# Tuning a minibinder against a colicin D immunity domain protein

The target was a colicin D immunity protein domain-containing protein from Actinomycetota, possibly just one domain of it. The site was a mostly helical surface mixing acidic and hydrophobic side chains with a few lysines.

Target sequence: MGKQWWSSWVLAVTPYGVLLRLLIDGRISGEEFEVVFLPLYKKDSTQWSPEIFDVLDGLFADVDDFCSDPDLLIKVGGIDELELRRRATLAFERLSALAG

Starting minibinder, 89 residues: MSERSRRRIKKHLRQLRQILKELKNDPKDEELKKAFLKLTEKISNFLDYPFLEGYNNDPKKISAEDLEEIFEKVLKEVEKEEEEEEEEQ

All structures and effects on binding here were computed predictions, not measurements. Each mutant was made from, and compared with, the best design up to that point, which I call the parent sequence.

## The binder's first and second helices

The first change was K24E, in binder helix 1. The starting design had no reliable placement on the target, so neither Lys24 nor any other binder residue had assignable contacts. If I had to sum up the prediction for K24E in a word, it'd be neutral. The charge reversal left the placement uncertain and was not kept.

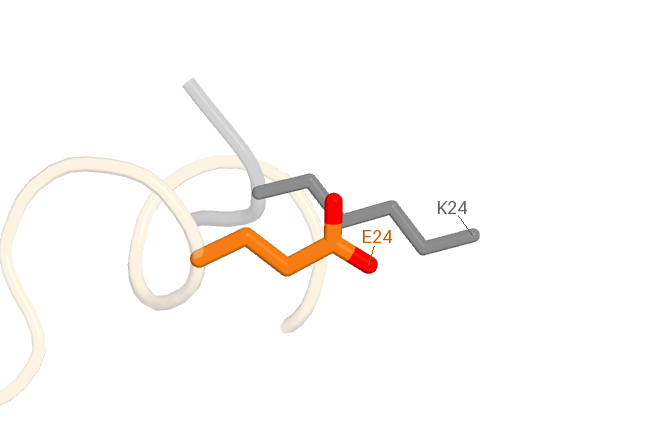
K24E, with the old side chain in gray and the new in orange; target residues, blue in close-ups, are too distant to be drawn here. These views use one predicted model apiece and draw its polar contacts as dashes; a bond that most other predictions lack is treated as absent in the text.

K11Y/Q15E replaced a lysine and a glutamine in helix 1. In comparison to the parent sequence, this mutant showed a loss of predicted affinity. It had no dependable pose either, and the two changes could not be judged separately.

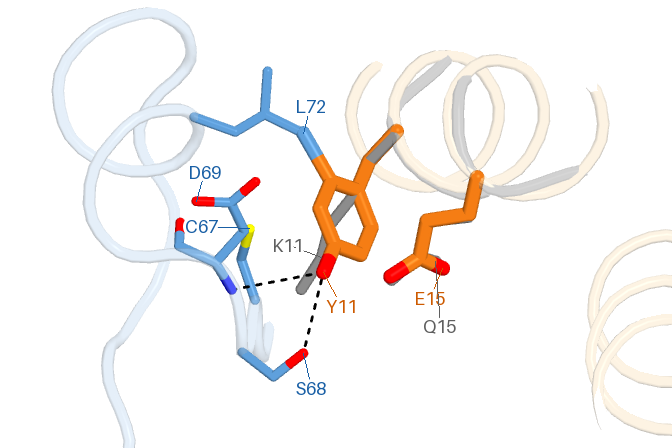
K11Y/Q15E near target Cys67, Ser68, Asp69 and Leu72, with the old binder laid onto the new pose.

K38E reversed the charge of binder Lys38, in helix 2. The consequence was that computed binding worsened. There were no trustworthy contacts to inspect, though an added carboxylate could plausibly have been repelled by so acidic a target.

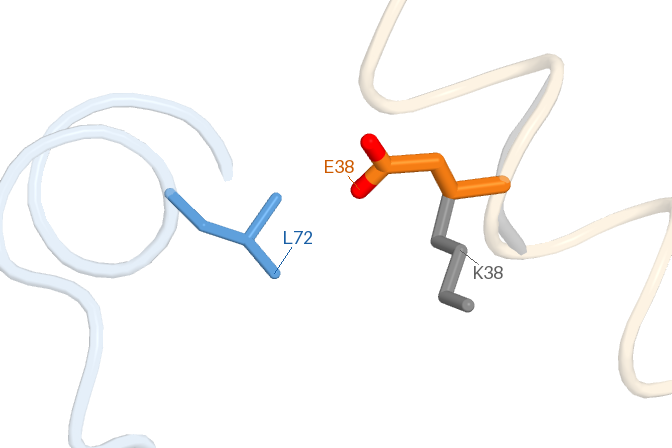
K38E near target Leu72, with the old binder laid onto the new pose.

R4Y put an aromatic ring in place of Arg4, early in binder helix 1. Swapped into the parent sequence, it impaired predicted binding. The pose stayed unresolved, so lost attraction to the target's acids was only a guess.

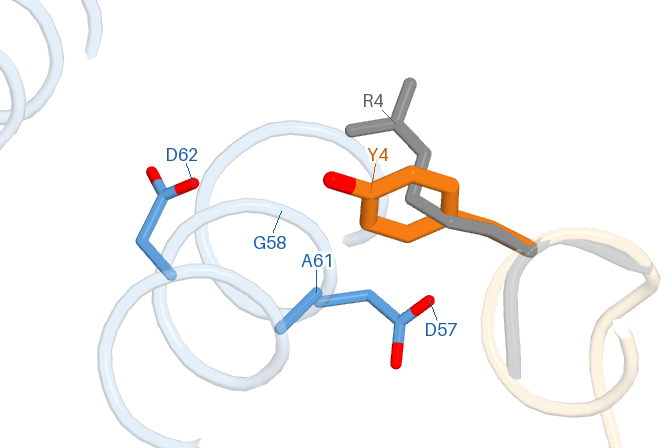
R4Y near target Asp57, Gly58, Ala61 and Asp62, with the old binder laid onto the new pose.

K42W exchanged the binder's flexible Lys42, in helix 2, for a bulky tryptophan. The mutant's modelled grip on the target loosened. With no settled placement, I couldn't tell whether size or charge mattered more.

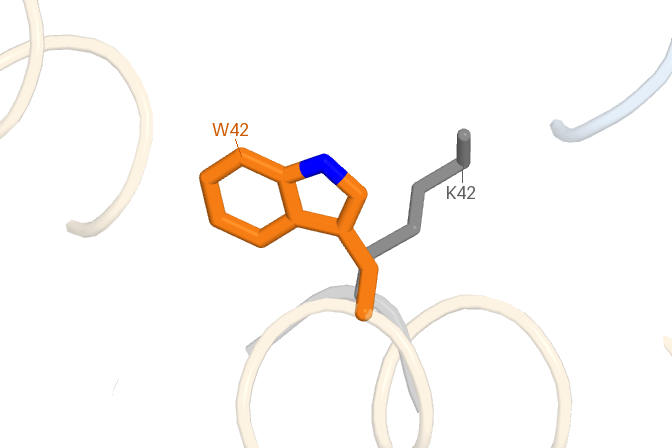
K42W, with the old binder laid onto the new pose and no target residue close enough to draw.

R8E/E31L replaced binder Arg8 in helix 1 and Glu31 in helix 2. In a word, the predicted result was worse. No credible pose emerged to implicate either change.

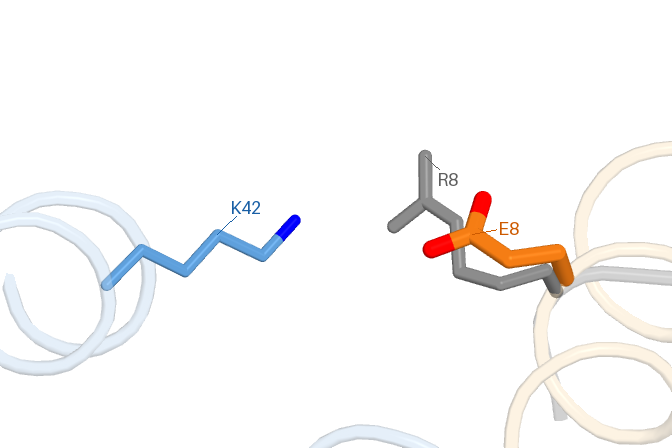
R8E near target Lys42, with the old binder laid onto the new pose.

K34L traded a helix 2 lysine for a hydrophobic side chain. Relative to the parent sequence, the binder carrying it lost predicted affinity. Its position remained uncertain, although removing positive charge may have counted against it.

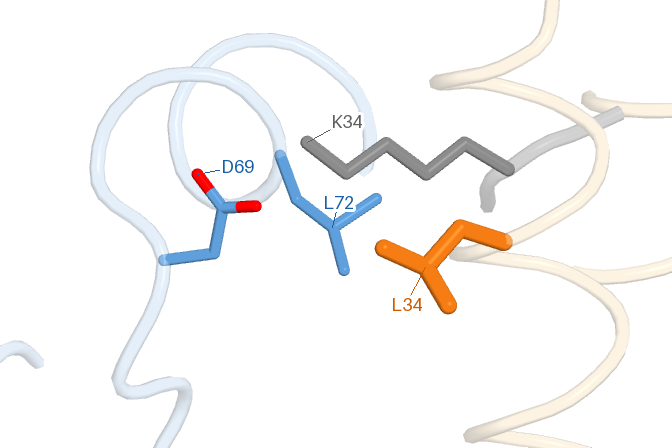
K34L beside target Asp69 and Leu72.

S5E turned the small Ser5 of binder helix 1 into a longer, acidic residue. As a result, modelled binding worsened. Charge repulsion was conceivable, but no reliable contacts backed that up.

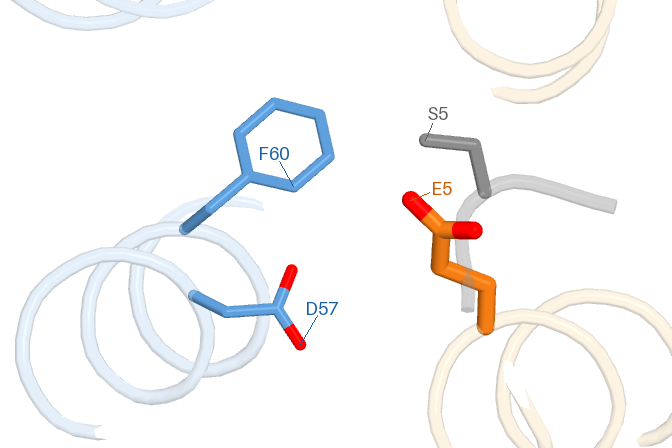
S5E beside target Asp57 and Phe60.

L39M replaced the branched Leu39 of binder helix 2 with a more flexible hydrophobic residue. Introduced into the parent sequence, it weakened computed binding. The pose was still too doubtful to explain why.

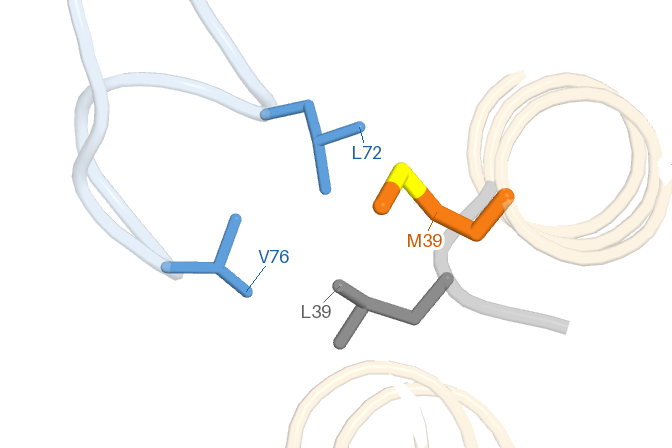
L39M beside target Leu72 and Val76.

## Around the target's Phe66 and Cys67 loop

I9A/K38Y shortened Ile9 in binder helix 1 and made Lys38 in helix 2 aromatic; neither had known partners. This mutant's predicted grip on the target tightened, and it became the parent sequence.

The binder now had a well-defined pose. Its Tyr38 hydrogen-bonded to the backbone of target Phe66 and lay against target Cys67, Leu72 and Val76, while its Ala9 made no consistent contact. Tyrosine seemed suited to this patch, offering a ring to the hydrophobic residues and a hydroxyl to the backbone. Still, Ala9 could have altered how the binder's helices fitted together, so the credit belonged to the pair.

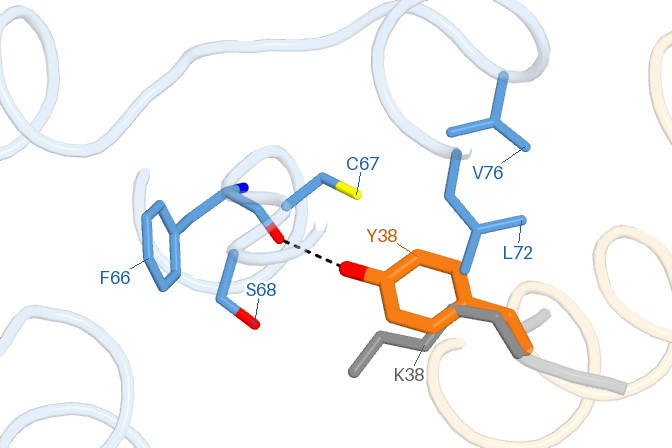
K38Y among target Phe66, Cys67, Ser68, Leu72 and Val76.

## The surface around target Asp64

R8N changed binder Arg8, which had rested against target Ala61, Asp64 and Asp65 and formed salt bridges with those aspartates. My one-word summary of the prediction would be neutral, and the parent sequence stayed.

Binder Asn8 hydrogen-bonded to target Asp64 and the Ala61 backbone. Nearby, binder Arg4 traded its salt bridges with target Asp54 and Asp57 for one with Asp62, also approaching the target's like-charged Arg87. The new hydrogen bonds may have offset the lost charge at position 8.

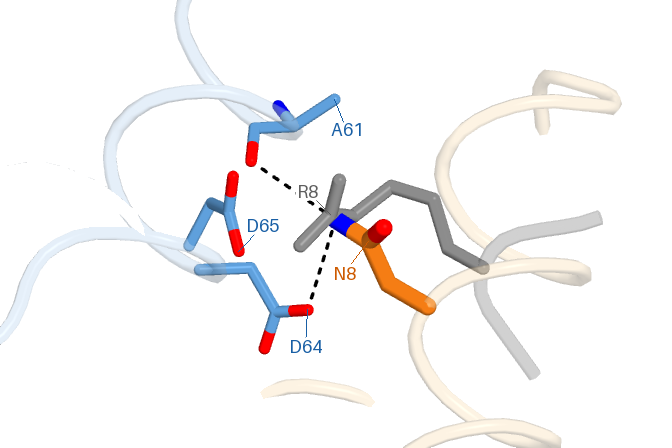
R8N facing target Ala61, Asp64 and Asp65.

F46I replaced Phe46 in binder helix 2, whose ring had contacted target Phe60 and Asp64. Compared with the parent sequence, the mutant showed a large gain in predicted affinity, and the change was carried forward.

Binder Ile46 sat against target Asp64. New hydrogen bonds ran from binder Arg4 to the target's Asp57 backbone and from binder Lys42 to the target's Asp64 backbone. I inferred that the smaller side chain let both helices seat more closely.

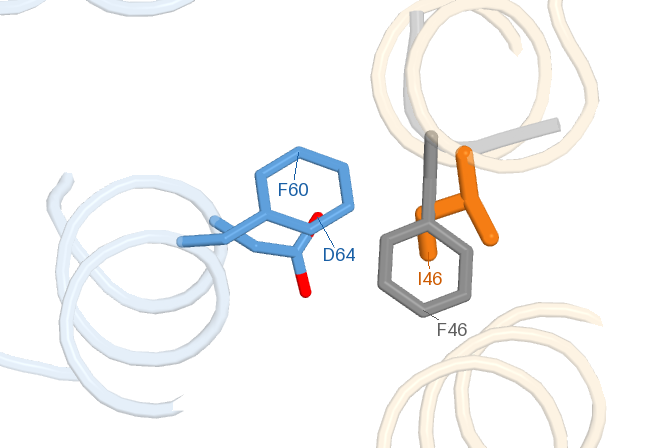
F46I next to target Phe60 and Asp64.

H12Y enlarged His12 in binder helix 1, which had leaned on target Asp64 and hydrogen-bonded to it. The computed consequence was poorer binding.

Binder Tyr12 only grazed target Asp64 and Asp65. Helix 2 picked up polar contacts with those aspartates, but binder Arg4 lost touch with target Ala61 and gave up its bond to the Asp57 backbone. Tyrosine was probably too long to reproduce the histidine's geometry.

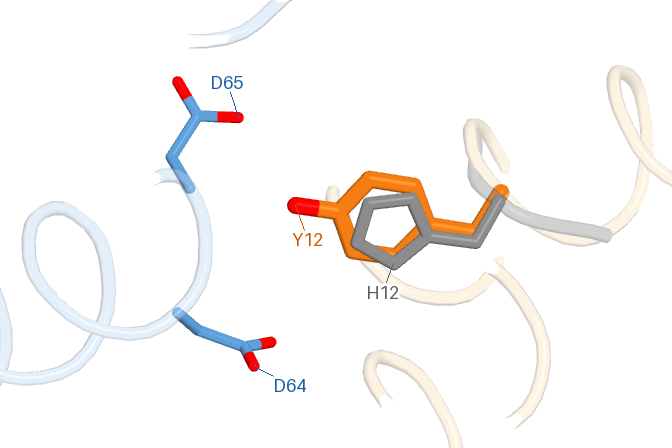
H12Y next to target Asp64 and Asp65.

K42F replaced binder Lys42, which had formed a salt bridge with target Glu34, lain along Asp64, and hydrogen-bonded to the target backbone at Val63, Asp64 and Phe66. Placed in the parent sequence, the change severely impaired predicted binding.

The binder could no longer be placed reliably. A lysine's ammonium group can donate hydrogen bonds to clustered carbonyls while pairing with an acid, and a phenyl ring can do neither. That likely explained the loss, and it fitted the earlier tryptophan result.

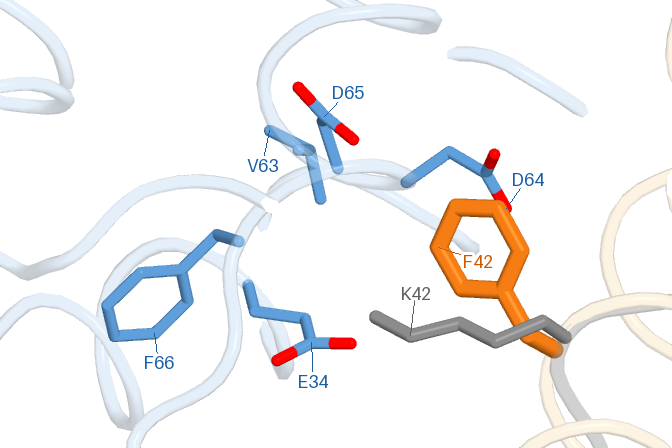
K42F laid onto the earlier design's pose, with target Glu34, Val63, Asp64, Asp65 and Phe66.

R8V/Y38G replaced both binder Arg8, the partner of target Asp64 and Asp65, and binder Tyr38, which had covered target Cys67, Leu72 and Val76. The modelled grip loosened drastically, and the defined pose disappeared. Valine's side chain cannot hydrogen-bond, and glycine offers little packing and tends to destabilize helices, so either or both could have been responsible.

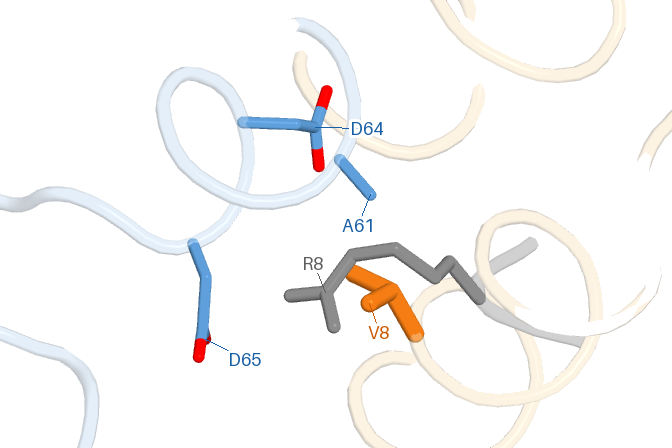
R8V with target Ala61, Asp64 and Asp65.

## The target helix from Asp57 to Asp65

R8Y put a large ring where binder Arg8 had reached across target Ala61 to Asp64 and Asp65. Summed up briefly, the prediction was far worse.

Binder Tyr8 lay against target Phe60 and Ala61 with no bond to either aspartate. Binder Ser2 and Arg4 also lost hydrogen bonds to target Asp57. The ring apparently gave up the polar link to Asp64 while disturbing the binder's N-terminal end.

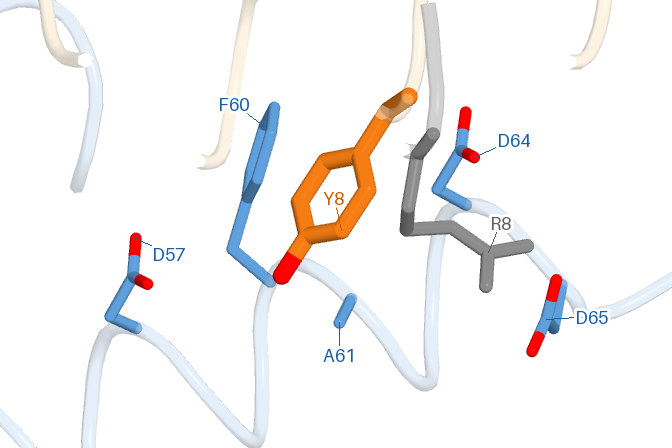
R8Y with target Asp57, Phe60, Ala61, Asp64 and Asp65.

R8H replaced that same salt-bridging arginine with a smaller ring. Against the parent sequence, the binder carrying it gained predicted affinity, so the change was kept.

Binder His8 nestled against target Ala61 and Asp64 and hydrogen-bonded to the latter. The position's salt bridges were gone, as was the bond from binder Arg4 to the target's Asp57 backbone. Fit seemed to matter more than charge here: histidine combined a hydrogen bond like asparagine's with packing like arginine's, without tyrosine's bulk.

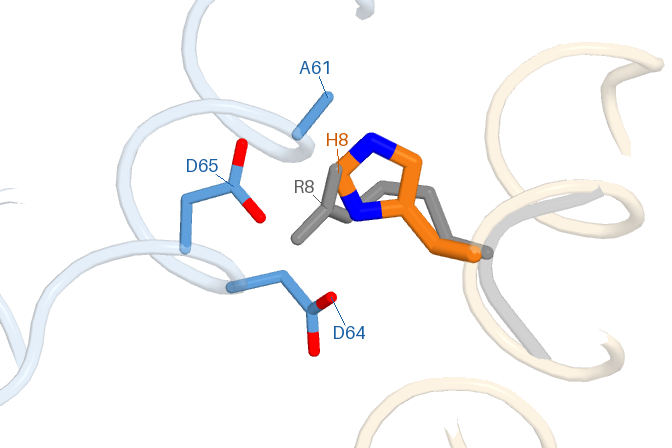
R8H facing target Ala61, Asp64 and Asp65.

H8R/Y38H replaced binder His8, bonded to target Asp64, and binder Tyr38, bonded to the target's Phe66 backbone. With these changes, predicted binding worsened.

Binder Arg8 recovered its salt bridges. Binder His38 still touched target Cys67 and Leu72 but missed Val76 and the Phe66 hydrogen bond. Its shorter reach may have hurt, although undoing R8H could have accounted for the decline by itself.

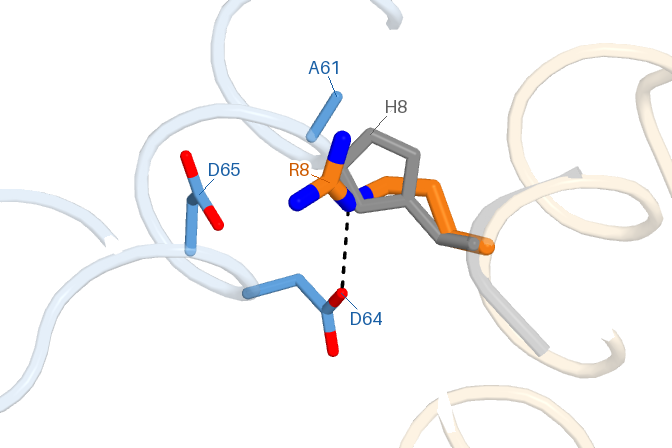
H8R facing target Ala61, Asp64 and Asp65.

S2Y/H8R changed binder Ser2, a loop residue hydrogen-bonded to target Asp57, along with the histidine that sat on target Ala61 and Asp64. Swapped into the parent sequence, the pair sharply impaired computed binding.

Binder Tyr2 found no lasting partner, Arg8 paired with target Asp64 but not Asp65, and binder Arg4 lost its bond to the target's Asp54 backbone. The drop looked larger than simply undoing R8H, suggesting that the serine mattered too, though S2Y was never tried alone.

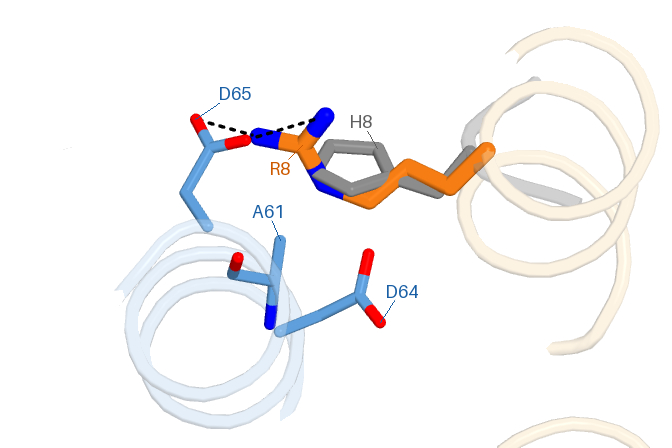
H8R beside target Ala61, Asp64 and Asp65.

## The interface as a whole

The best design overall carried R8H/I9A/K38Y/F46I. It had a confidently modelled interface and was predicted to bind far better than the starting minibinder.

Final sequence: MSERSRRHAKKHLRQLRQILKELKNDPKDEELKKAFLYLTEKISNILDYPFLEGYNNDPKKISAEDLEEIFEKVLKEVEKEEEEEEEEQ

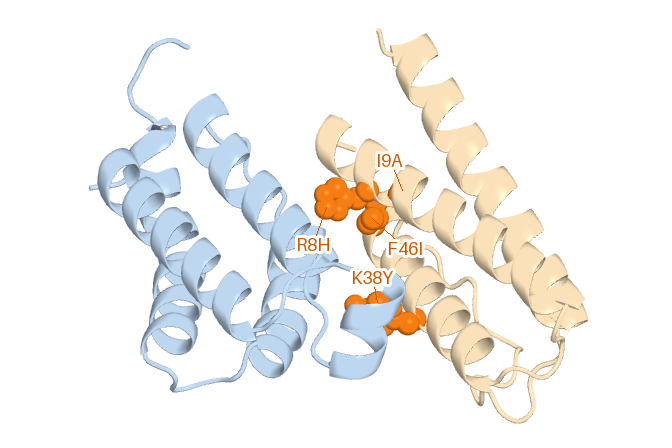
The final complex, with the target in pale blue, the binder in pale orange and side chains that differ from the start as orange spheres.

The predictions favored a binder that surrounded target Asp64. On helix 1, that meant compact hydrogen-bonding side chains, His8 and His12. On helix 2, it meant Lys42 to engage target Glu34 and the backbone around Asp64, and isoleucine rather than phenylalanine at position 46, which touched target Phe60 as well as Asp64 in the final model. Binder Tyr38, which arrived together with Ala9, supplied both a ring for the target's Cys67, Leu72 and Val76 patch and a hydrogen bond to its Phe66 backbone.

At the edges, the favored design paired binder Ser2 with target Asp57, Arg4 with target Asp54 and Asp57, Lys11 with target Asp65, Lys34 with target Asp69, and Asp48 with target Lys42. Binder Leu39 rested on target Val76.

The predictions argued against tyrosine at binder positions 4, 8 and 12, and probably 2, against aromatics at 42, and against glutamate at 5 or 38. Positive charge generally suited this acidic surface, but at position 8 the models preferred a snug, hydrogen-bonded histidine to a salt-bridged arginine.